# A helical minibinder on the surface of SdhE

The surface we are looking at belongs to SdhE, an FAD assembly factor from Methyloligella. Our binder covers a patch where several helices meet a loop. Aromatic side chains offer it a nonpolar surface to rest on, and charged side chains lie around them.

Here is the target: MSETLELRRRRALYRATHRGSKEMDFLLGRYAGEAIGAMDDGDLTVLERLIDAPDPLLAECIYEGTRLGDAELDSLLGEIRRFHGFPAEPPQELTKN

And here is the starting design, a minibinder of 63 residues: SAPARIDRALKRRLRQALAKYHEPIRRANEAGDHERLEALIEGKTQEIVAARKRYVRRLRALQ

Here is the predicted structure of the unmutated complex.
Amino acid sequence: MSETLELRRRRALYRATHRGSKEMDFLLGRYAGEAIGAMDDGDLTVLERLIDAPDPLLAECIYEGTRLGDAELDSLLGEIRRFHGFPAEPPQELTKN
Amino acid sequence: SAPARIDRALKRRLRQALAKYHEPIRRANEAGDHERLEALIEGKTQEIVAARKRYVRRLRALQ
């Protein structure tokens, strides 16, 4: 029996807003609260993968623009960063030597 | 190099923002002052946003 899309959305939103850190509840949870209603199963799969990452790593990605190296996760991180007003980051190699 | 200097300036500003907001956020959280806590987190986020915008602008100016 497949899970309904709405139930899956509600569960993902709960996880995004109950992380044990009020700062991460703000950064991830506010985005999820705005975006969850438009997410299909594919979008939710990517969100669920991101939610599994540790809070210190997610904070680094959001605040500092660190890329995880996975195209789908980095795209979603870009959406979260844009939601909060962060600029598009230049390619990482432009910041070296 | 110019990219390395621009990166160091960003890292300094990030550290400054983190230090500035650490204790006020901790106190607001302990007090259960949810409205103030959200305002502080939003303020911290927007300071970091401003620092990242300056960083990107400076890097693009090198191109």

The binder makes most of its contacts through its second helix, which runs from the target's Lys22, Glu23, Phe26 and Arg30, past Tyr63 and Glu64, to the loop that carries Phe86 and Pro87. Every structure here is computed, and every verdict on binding comes from a prediction about the interface, with nothing measured. At each step we make one substitution in the best design so far and compare the two.

## 1. Lysine 53 to methionine

We examine binding for the lysine 53 to methionine variant, and the predicted result is parity with the starting design. On the second helix, either side chain rests against the target's Pro87, which suggests that this contact needs no charge. We keep the lysine.

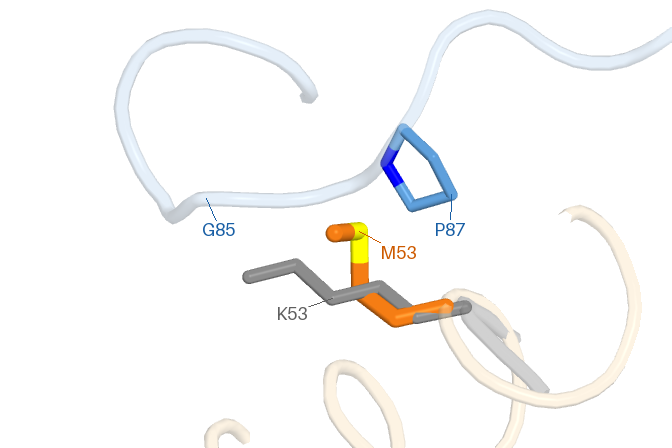
Lysine 53 to methionine beside the target's Gly85 and Pro87, with the old side chain gray, the new one orange and target residues blue. In every panel, a dashed line is a polar contact in that particular model; the text goes by what most predictions agree on, which may be fewer bonds.

## 2. Threonine 45 to leucine

Following threonine 45 to leucine, the binder is predicted to hold the target more tightly. Threonine, midway along the second helix, reaches only the target's Phe86, while leucine also meets Phe26, Leu27, Tyr63 and His84. The longer, nonpolar side chain probably fills this largely aromatic hollow better.

Nearby, the binder's Glu42 gains a salt bridge to the target's Arg30, though some contacts go, including a hydrogen bond from binder Gln46 to the backbone of target His84. We carry Leu45 forward.

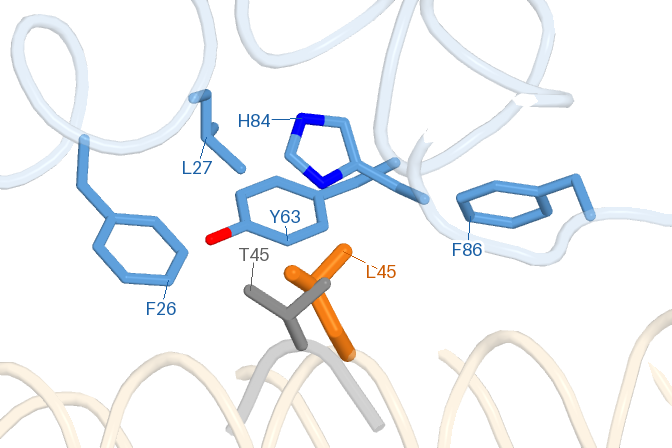
Threonine 45 to leucine among the target's Phe26, Leu27, Tyr63, His84 and Phe86.

## 3. Lysine 44 to arginine

If we change lysine 44 to arginine, the binder is expected to bind far worse. This second-helix lysine forms a salt bridge with the target's Glu23 and lies against Tyr63. Arginine makes both contacts too, so they don't explain the loss, but the binder now sits differently, perhaps to accommodate the broader charged group. Lysine stays.

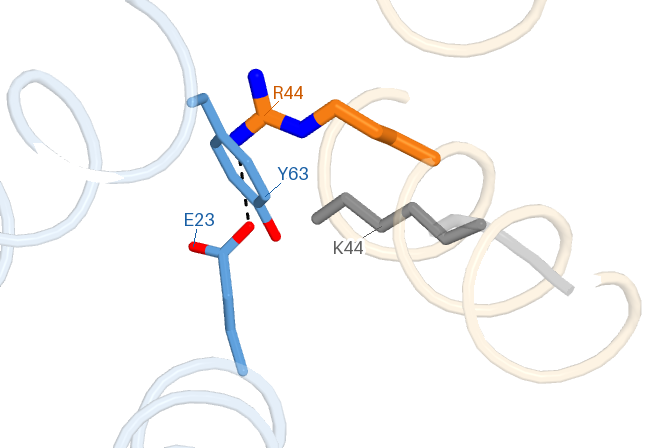
Lysine 44 to arginine, with the target's Glu23 and Tyr63.

## 4. Leucine 45 to isoleucine

The computed verdict on leucine 45 to isoleucine is a loss of binding. Isoleucine keeps the target's Phe26, Leu27, Tyr63 and Phe86 but misses His84. The binder's Lys44 also comes off the target's Tyr63, although some contacts from the starting design return. These side chains are isomers, so the likely issue is shape, with isoleucine branching closer to the backbone. We stay with leucine.

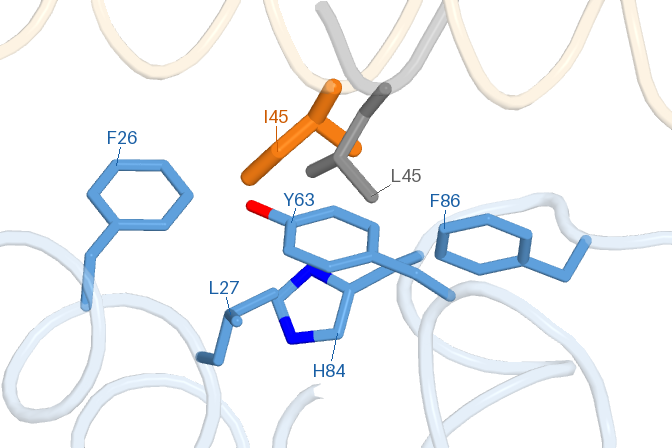
Leucine 45 to isoleucine among the target's Phe26, Leu27, Tyr63, His84 and Phe86.

## 5. Valine 49 to tryptophan

The predicted effect of valine 49 to tryptophan, judged against the best design so far, is a large reduction in binding. Valine fits against the target's loop at Gly85 and Phe86. With tryptophan, the binder has no reliable placement, plausibly because there is too little room for the double ring. We keep valine.

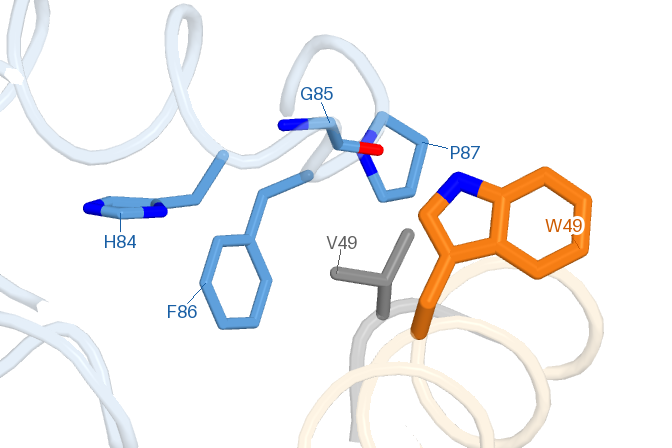
Valine 49 to tryptophan beside the target's His84, Gly85, Phe86 and Pro87.

## 6. Lysine 11 to leucine

If we introduce lysine 11 to leucine, what we see in the prediction is much looser binding. This position is on the first helix, and neither side chain makes lasting contact with the target. The binder shifts on the surface, but the contacts don't tell us why. We set the substitution aside.

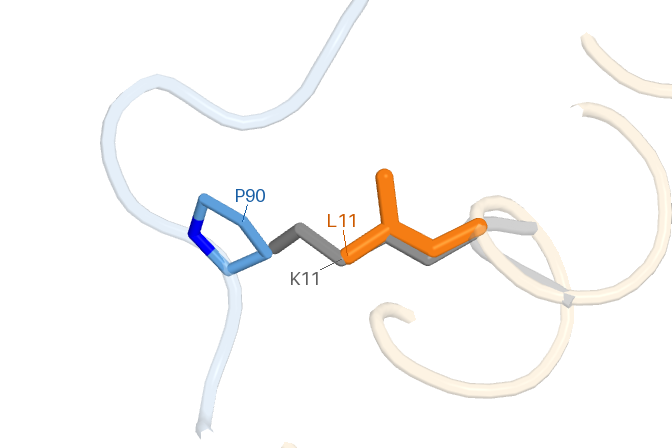
Lysine 11 to leucine, with the target's Pro90 and the old binder laid onto the new pose.

## 7. Lysine 44 to tyrosine

We examine the lysine 44 to tyrosine variant, and the computed result is a large loss of binding. The model cannot place this binder with confidence. Tyrosine has no positive charge to offer the target's Glu23, and its rigid ring may fit poorly where lysine lies along Tyr63. Lysine remains.

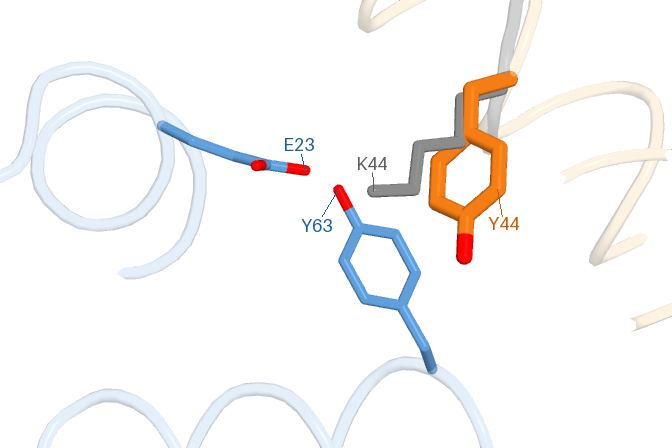
Lysine 44 to tyrosine, laid onto the earlier pose beside the target's Glu23 and Tyr63.

## 8. Glutamate 38 to glutamine

Following glutamate 38 to glutamine, the binder is predicted to bind about as tightly as before. On the second helix, glutamate touches the target's Phe26 and pairs with Arg30, whereas neutral glutamine only grazes Arg30. The binder's Leu45 also loses touch with target Leu27. This salt bridge seems dispensable, perhaps because the binder's Glu42 can pair with the same arginine. With nothing gained, we keep glutamate.

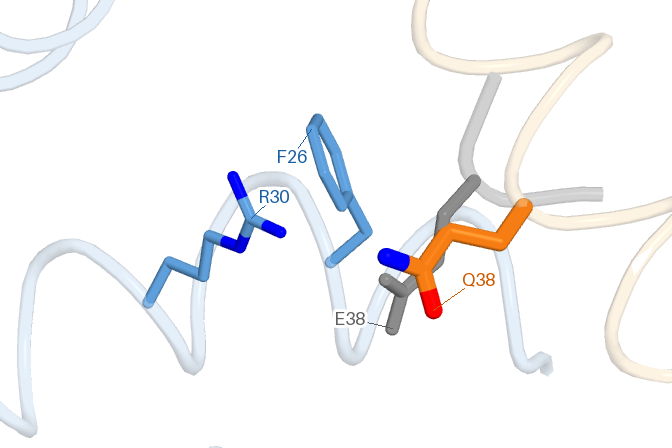
Glutamate 38 to glutamine, with the target's Phe26 and Arg30.

## 9. Isoleucine 41 to asparagine

If we change isoleucine 41 to asparagine, modelled binding is far worse. Isoleucine, on the second helix, nestles against the target's Glu23 and Phe26, and the variant finds no convincing way to sit on the target. A small polar amide is probably a poor cover for that phenylalanine ring. Isoleucine stays.

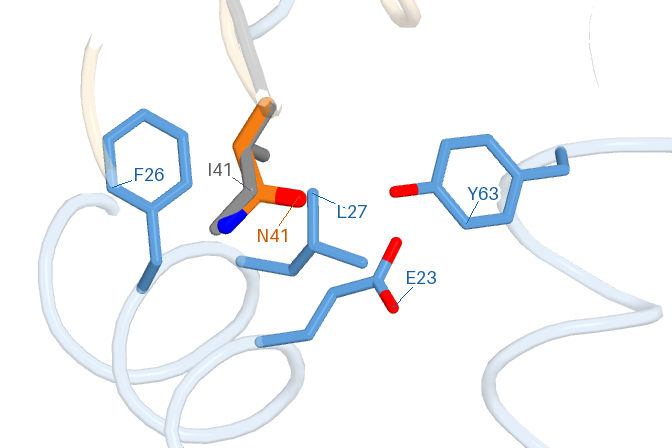
Isoleucine 41 to asparagine, laid onto the earlier pose near the target's Glu23, Phe26, Leu27 and Tyr63.

## 10. Proline 3 to alanine

The prediction for proline 3 to alanine is essentially no change in binding. At the start of the first helix, proline brushes the target's Thr95, and alanine brushes Leu94 instead. Such glancing contacts probably contribute little, and we leave proline in place.

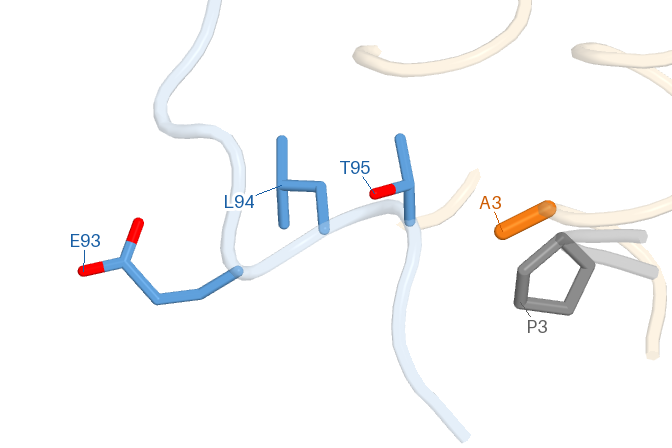
Proline 3 to alanine, with the target's Glu93, Leu94 and Thr95.

## 11. Lysine 44 to histidine

The effect of lysine 44 to histidine on computed binding is a steep reduction, and no trustworthy arrangement of the complex emerges. Histidine is shorter than lysine and mostly uncharged at neutral pH, so it is unlikely to replace the salt bridge to the target's Glu23. We retain lysine.

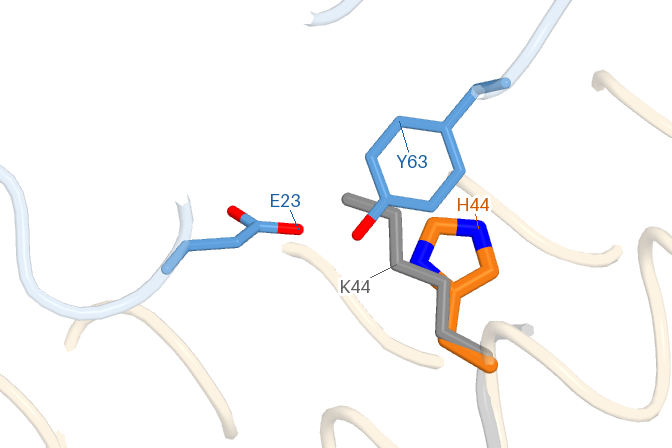
Lysine 44 to histidine, laid onto the earlier pose beside the target's Glu23 and Tyr63.

## 12. Arginine 52 to glutamate

If we introduce arginine 52 to glutamate, we see predicted binding hold steady. This second-helix arginine lies on the target's Phe86 and Pro87, close to the like charge of Arg81. Glutamate keeps that packing, forms a salt bridge with Arg81 and reaches the target's Pro91, as does the binder's Leu10.

Why no gain? The contacts don't say, though an exposed salt bridge often earns little because both partners are already well served by water. We continue with arginine.

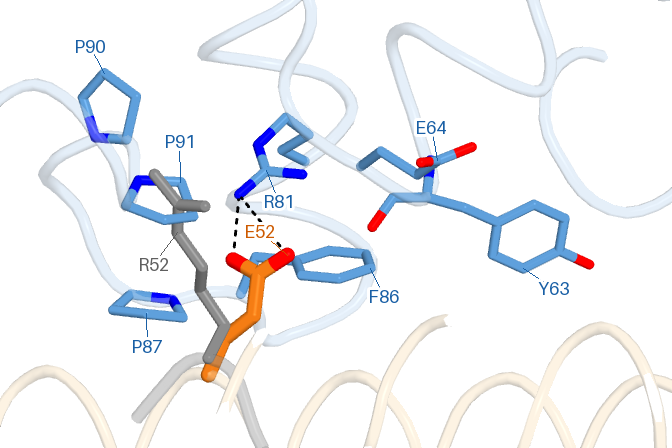
Arginine 52 to glutamate, with the target's Arg81, Phe86, Pro87 and Pro91.

## 13. Glutamine 63 to serine

We examine the binder's glutamine 63 to serine variant, and predicted binding is on a par with the best design so far. This is the binder's last residue. Glutamine only skims the target's Gln92, and serine has no consistent partner, so there seems to be little at stake. Glutamine stays.

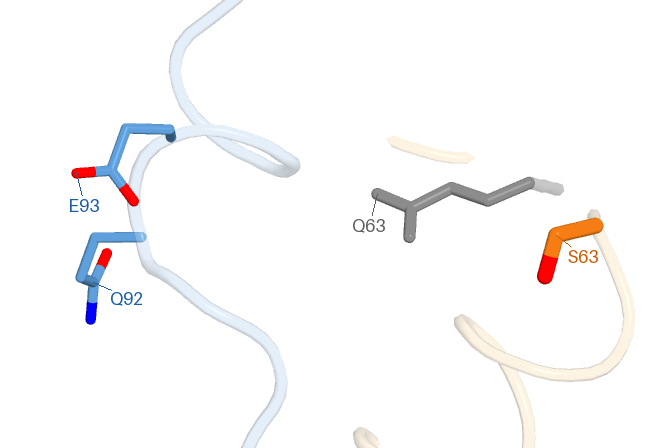
Glutamine 63 to serine, with the target's Gln92 and Glu93.

## 14. Lysine 44 to leucine

Following lysine 44 to leucine, the binder is expected to bind much less tightly, and its position on the target becomes uncertain. Leucine could in principle offer a nonpolar surface to the target's Tyr63, but it cannot pair with Glu23. That surface alone appears insufficient, so we keep lysine.

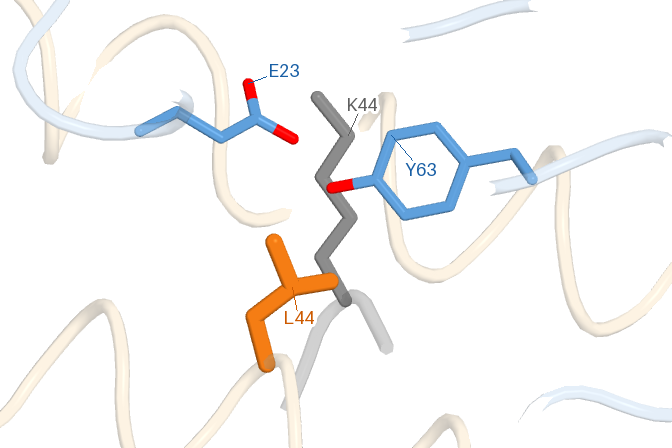
Lysine 44 to leucine, with the target's Glu23 and Tyr63.

## 15. Isoleucine 48 to tyrosine

If we change isoleucine 48 to tyrosine, the binder is predicted to bind about equally well. From the second helix, both side chains lean on the target's Tyr63 and Phe86, and in the variant the binder's Arg52 adds a hydrogen bond to the backbone of target Glu64. There is apparently room for a ring here, but no clear reward. We keep isoleucine.

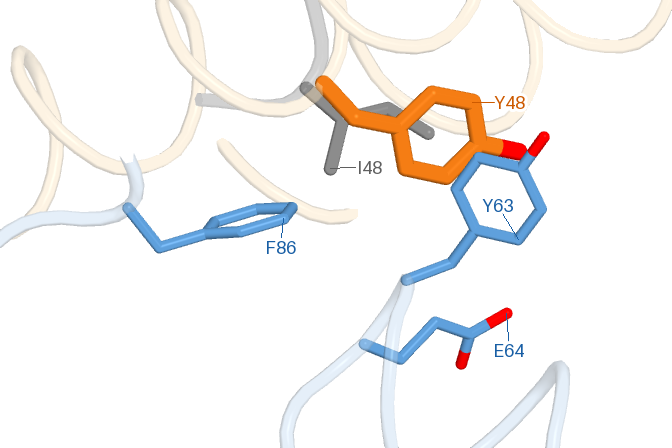
Isoleucine 48 to tyrosine beside the target's Tyr63, Glu64 and Phe86.

## 16. Isoleucine 41 to arginine

The computed verdict on isoleucine 41 to arginine is a heavy loss of binding, with no dependable placement of the binder. A long, charged side chain replaces a compact one that sits against the target's Glu23 and Phe26. Taken with asparagine, this suggests that nonpolar packing matters more here than a possible charge pair with Glu23. Isoleucine remains.

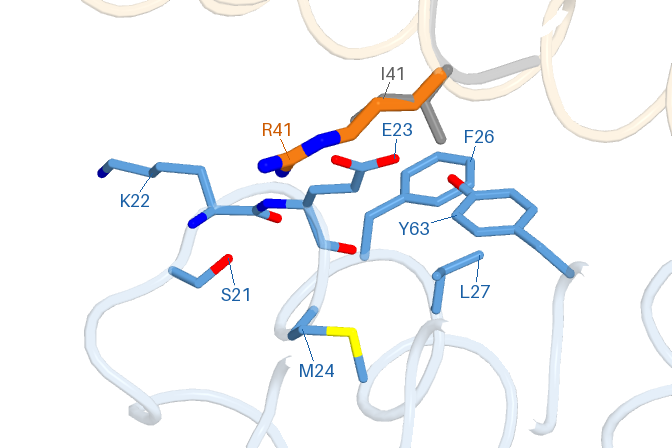
Isoleucine 41 to arginine, laid onto the earlier pose near the target's Lys22, Glu23, Phe26 and Tyr63.

## 17. Isoleucine 25 to proline

The predicted effect of isoleucine 25 to proline is a large reduction in binding. Isoleucine hardly reaches the target's Glu23, yet the variant cannot be positioned reliably. Proline lacks the backbone hydrogen bond donor that a helix relies on, so the likely cause is distortion of the binder's first helix. We leave it out.

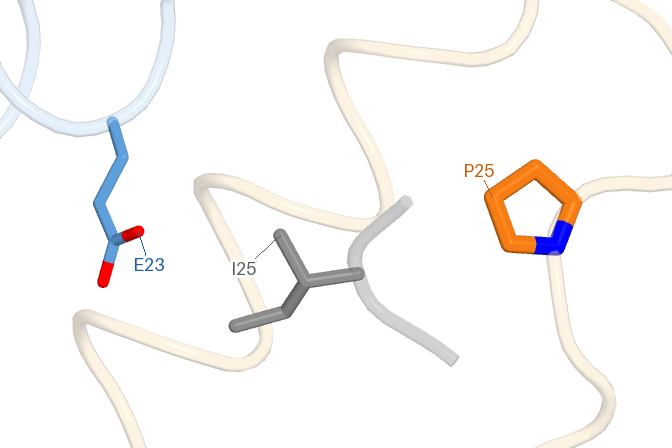
Isoleucine 25 to proline, laid onto the earlier pose with the target's Glu23.

## 18. Arginine 52 to tryptophan

If we introduce arginine 52 to tryptophan, what we see is tighter predicted binding. Tryptophan keeps the target's Phe86 and Pro87, spreads onto Glu64, Gly65, Arg81 and Glu89, and forms a hydrogen bond to the backbone of Tyr63. Meanwhile, the binder's Leu45 gives up target Leu27 and Tyr63.

The like charge beside the target's Arg81 is gone, but glutamate also removes it and gains nothing. The broad ring and its hydrogen bond are therefore the likelier explanation. We carry Trp52 forward.

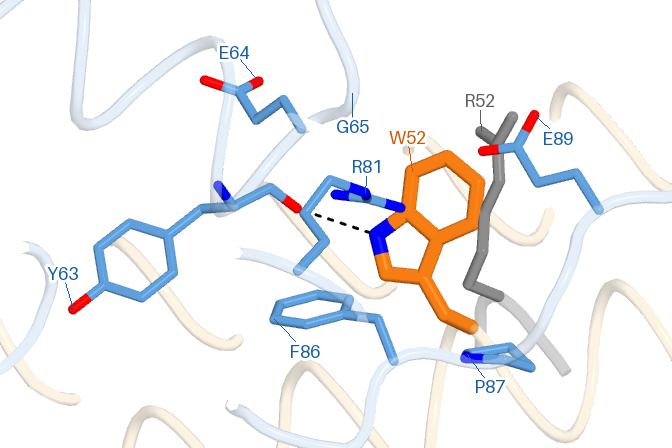
Arginine 52 to tryptophan among the target's Tyr63, Glu64, Gly65, Arg81, Phe86, Pro87 and Glu89.

## 19. Lysine 44 to glutamate

We examine the lysine 44 to glutamate variant, and the modelled result is a large loss of binding, with no well-defined complex. Lysine still pairs with the target's Glu23 and lies along Tyr63 in the best design so far. Reversing its charge presumably turns attraction to Glu23 into repulsion, and we keep lysine.

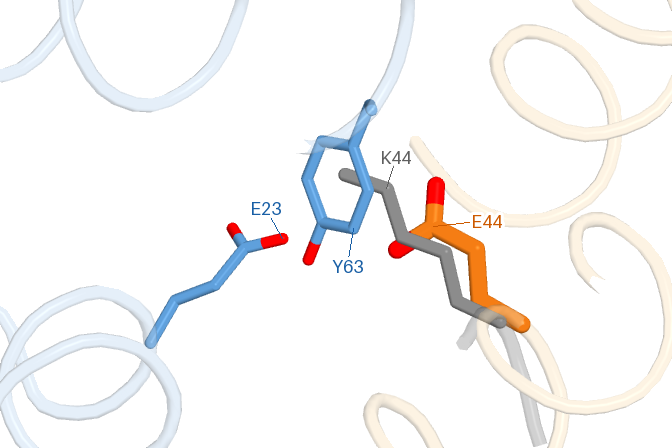
Lysine 44 to glutamate, laid onto the earlier pose beside the target's Glu23 and Tyr63.

## What this surface asks of a binder

The best design overall carries threonine 45 to leucine and arginine 52 to tryptophan. It is predicted to bind far better than the start, and its interface is modelled with confidence.

Here is its sequence: SAPARIDRALKRRLRQALAKYHEPIRRANEAGDHERLEALIEGKLQEIVAAWKRYVRRLRALQ

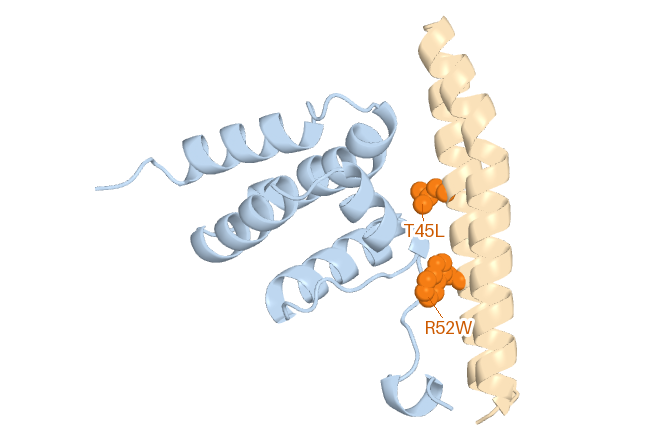
The whole final complex, with the target pale blue, the binder pale orange and the substituted Leu45 and Trp52 as orange spheres.

The predictions favor a helix that lays a well-fitted nonpolar stripe across the target's Phe26, Tyr63 and Phe86. At binder position 41 they prefer isoleucine to the polar and charged alternatives tried, and at 45 they prefer leucine to threonine or isoleucine. Position 48 accepts isoleucine or tyrosine, while 49 does far better with compact valine than with tryptophan. The place for that large ring is 52, where it can spread over the target's loop and reach its backbone.

Beside the stripe, the predictions favor lysine at binder position 44, paired with the target's Glu23 and resting on Tyr63. Every replacement tried there fares far worse, even arginine. By contrast, the charges at binder positions 38 and 53 seem to matter little, as do the substitutions tried near the ends of the chain.

For predicted binding, then, we should avoid replacing the binder's Lys44, making position 41 polar or crowding position 49. We should also take care in the first helix, where proline at 25 and leucine at 11 are both costly, although those positions have little or no contact with the target.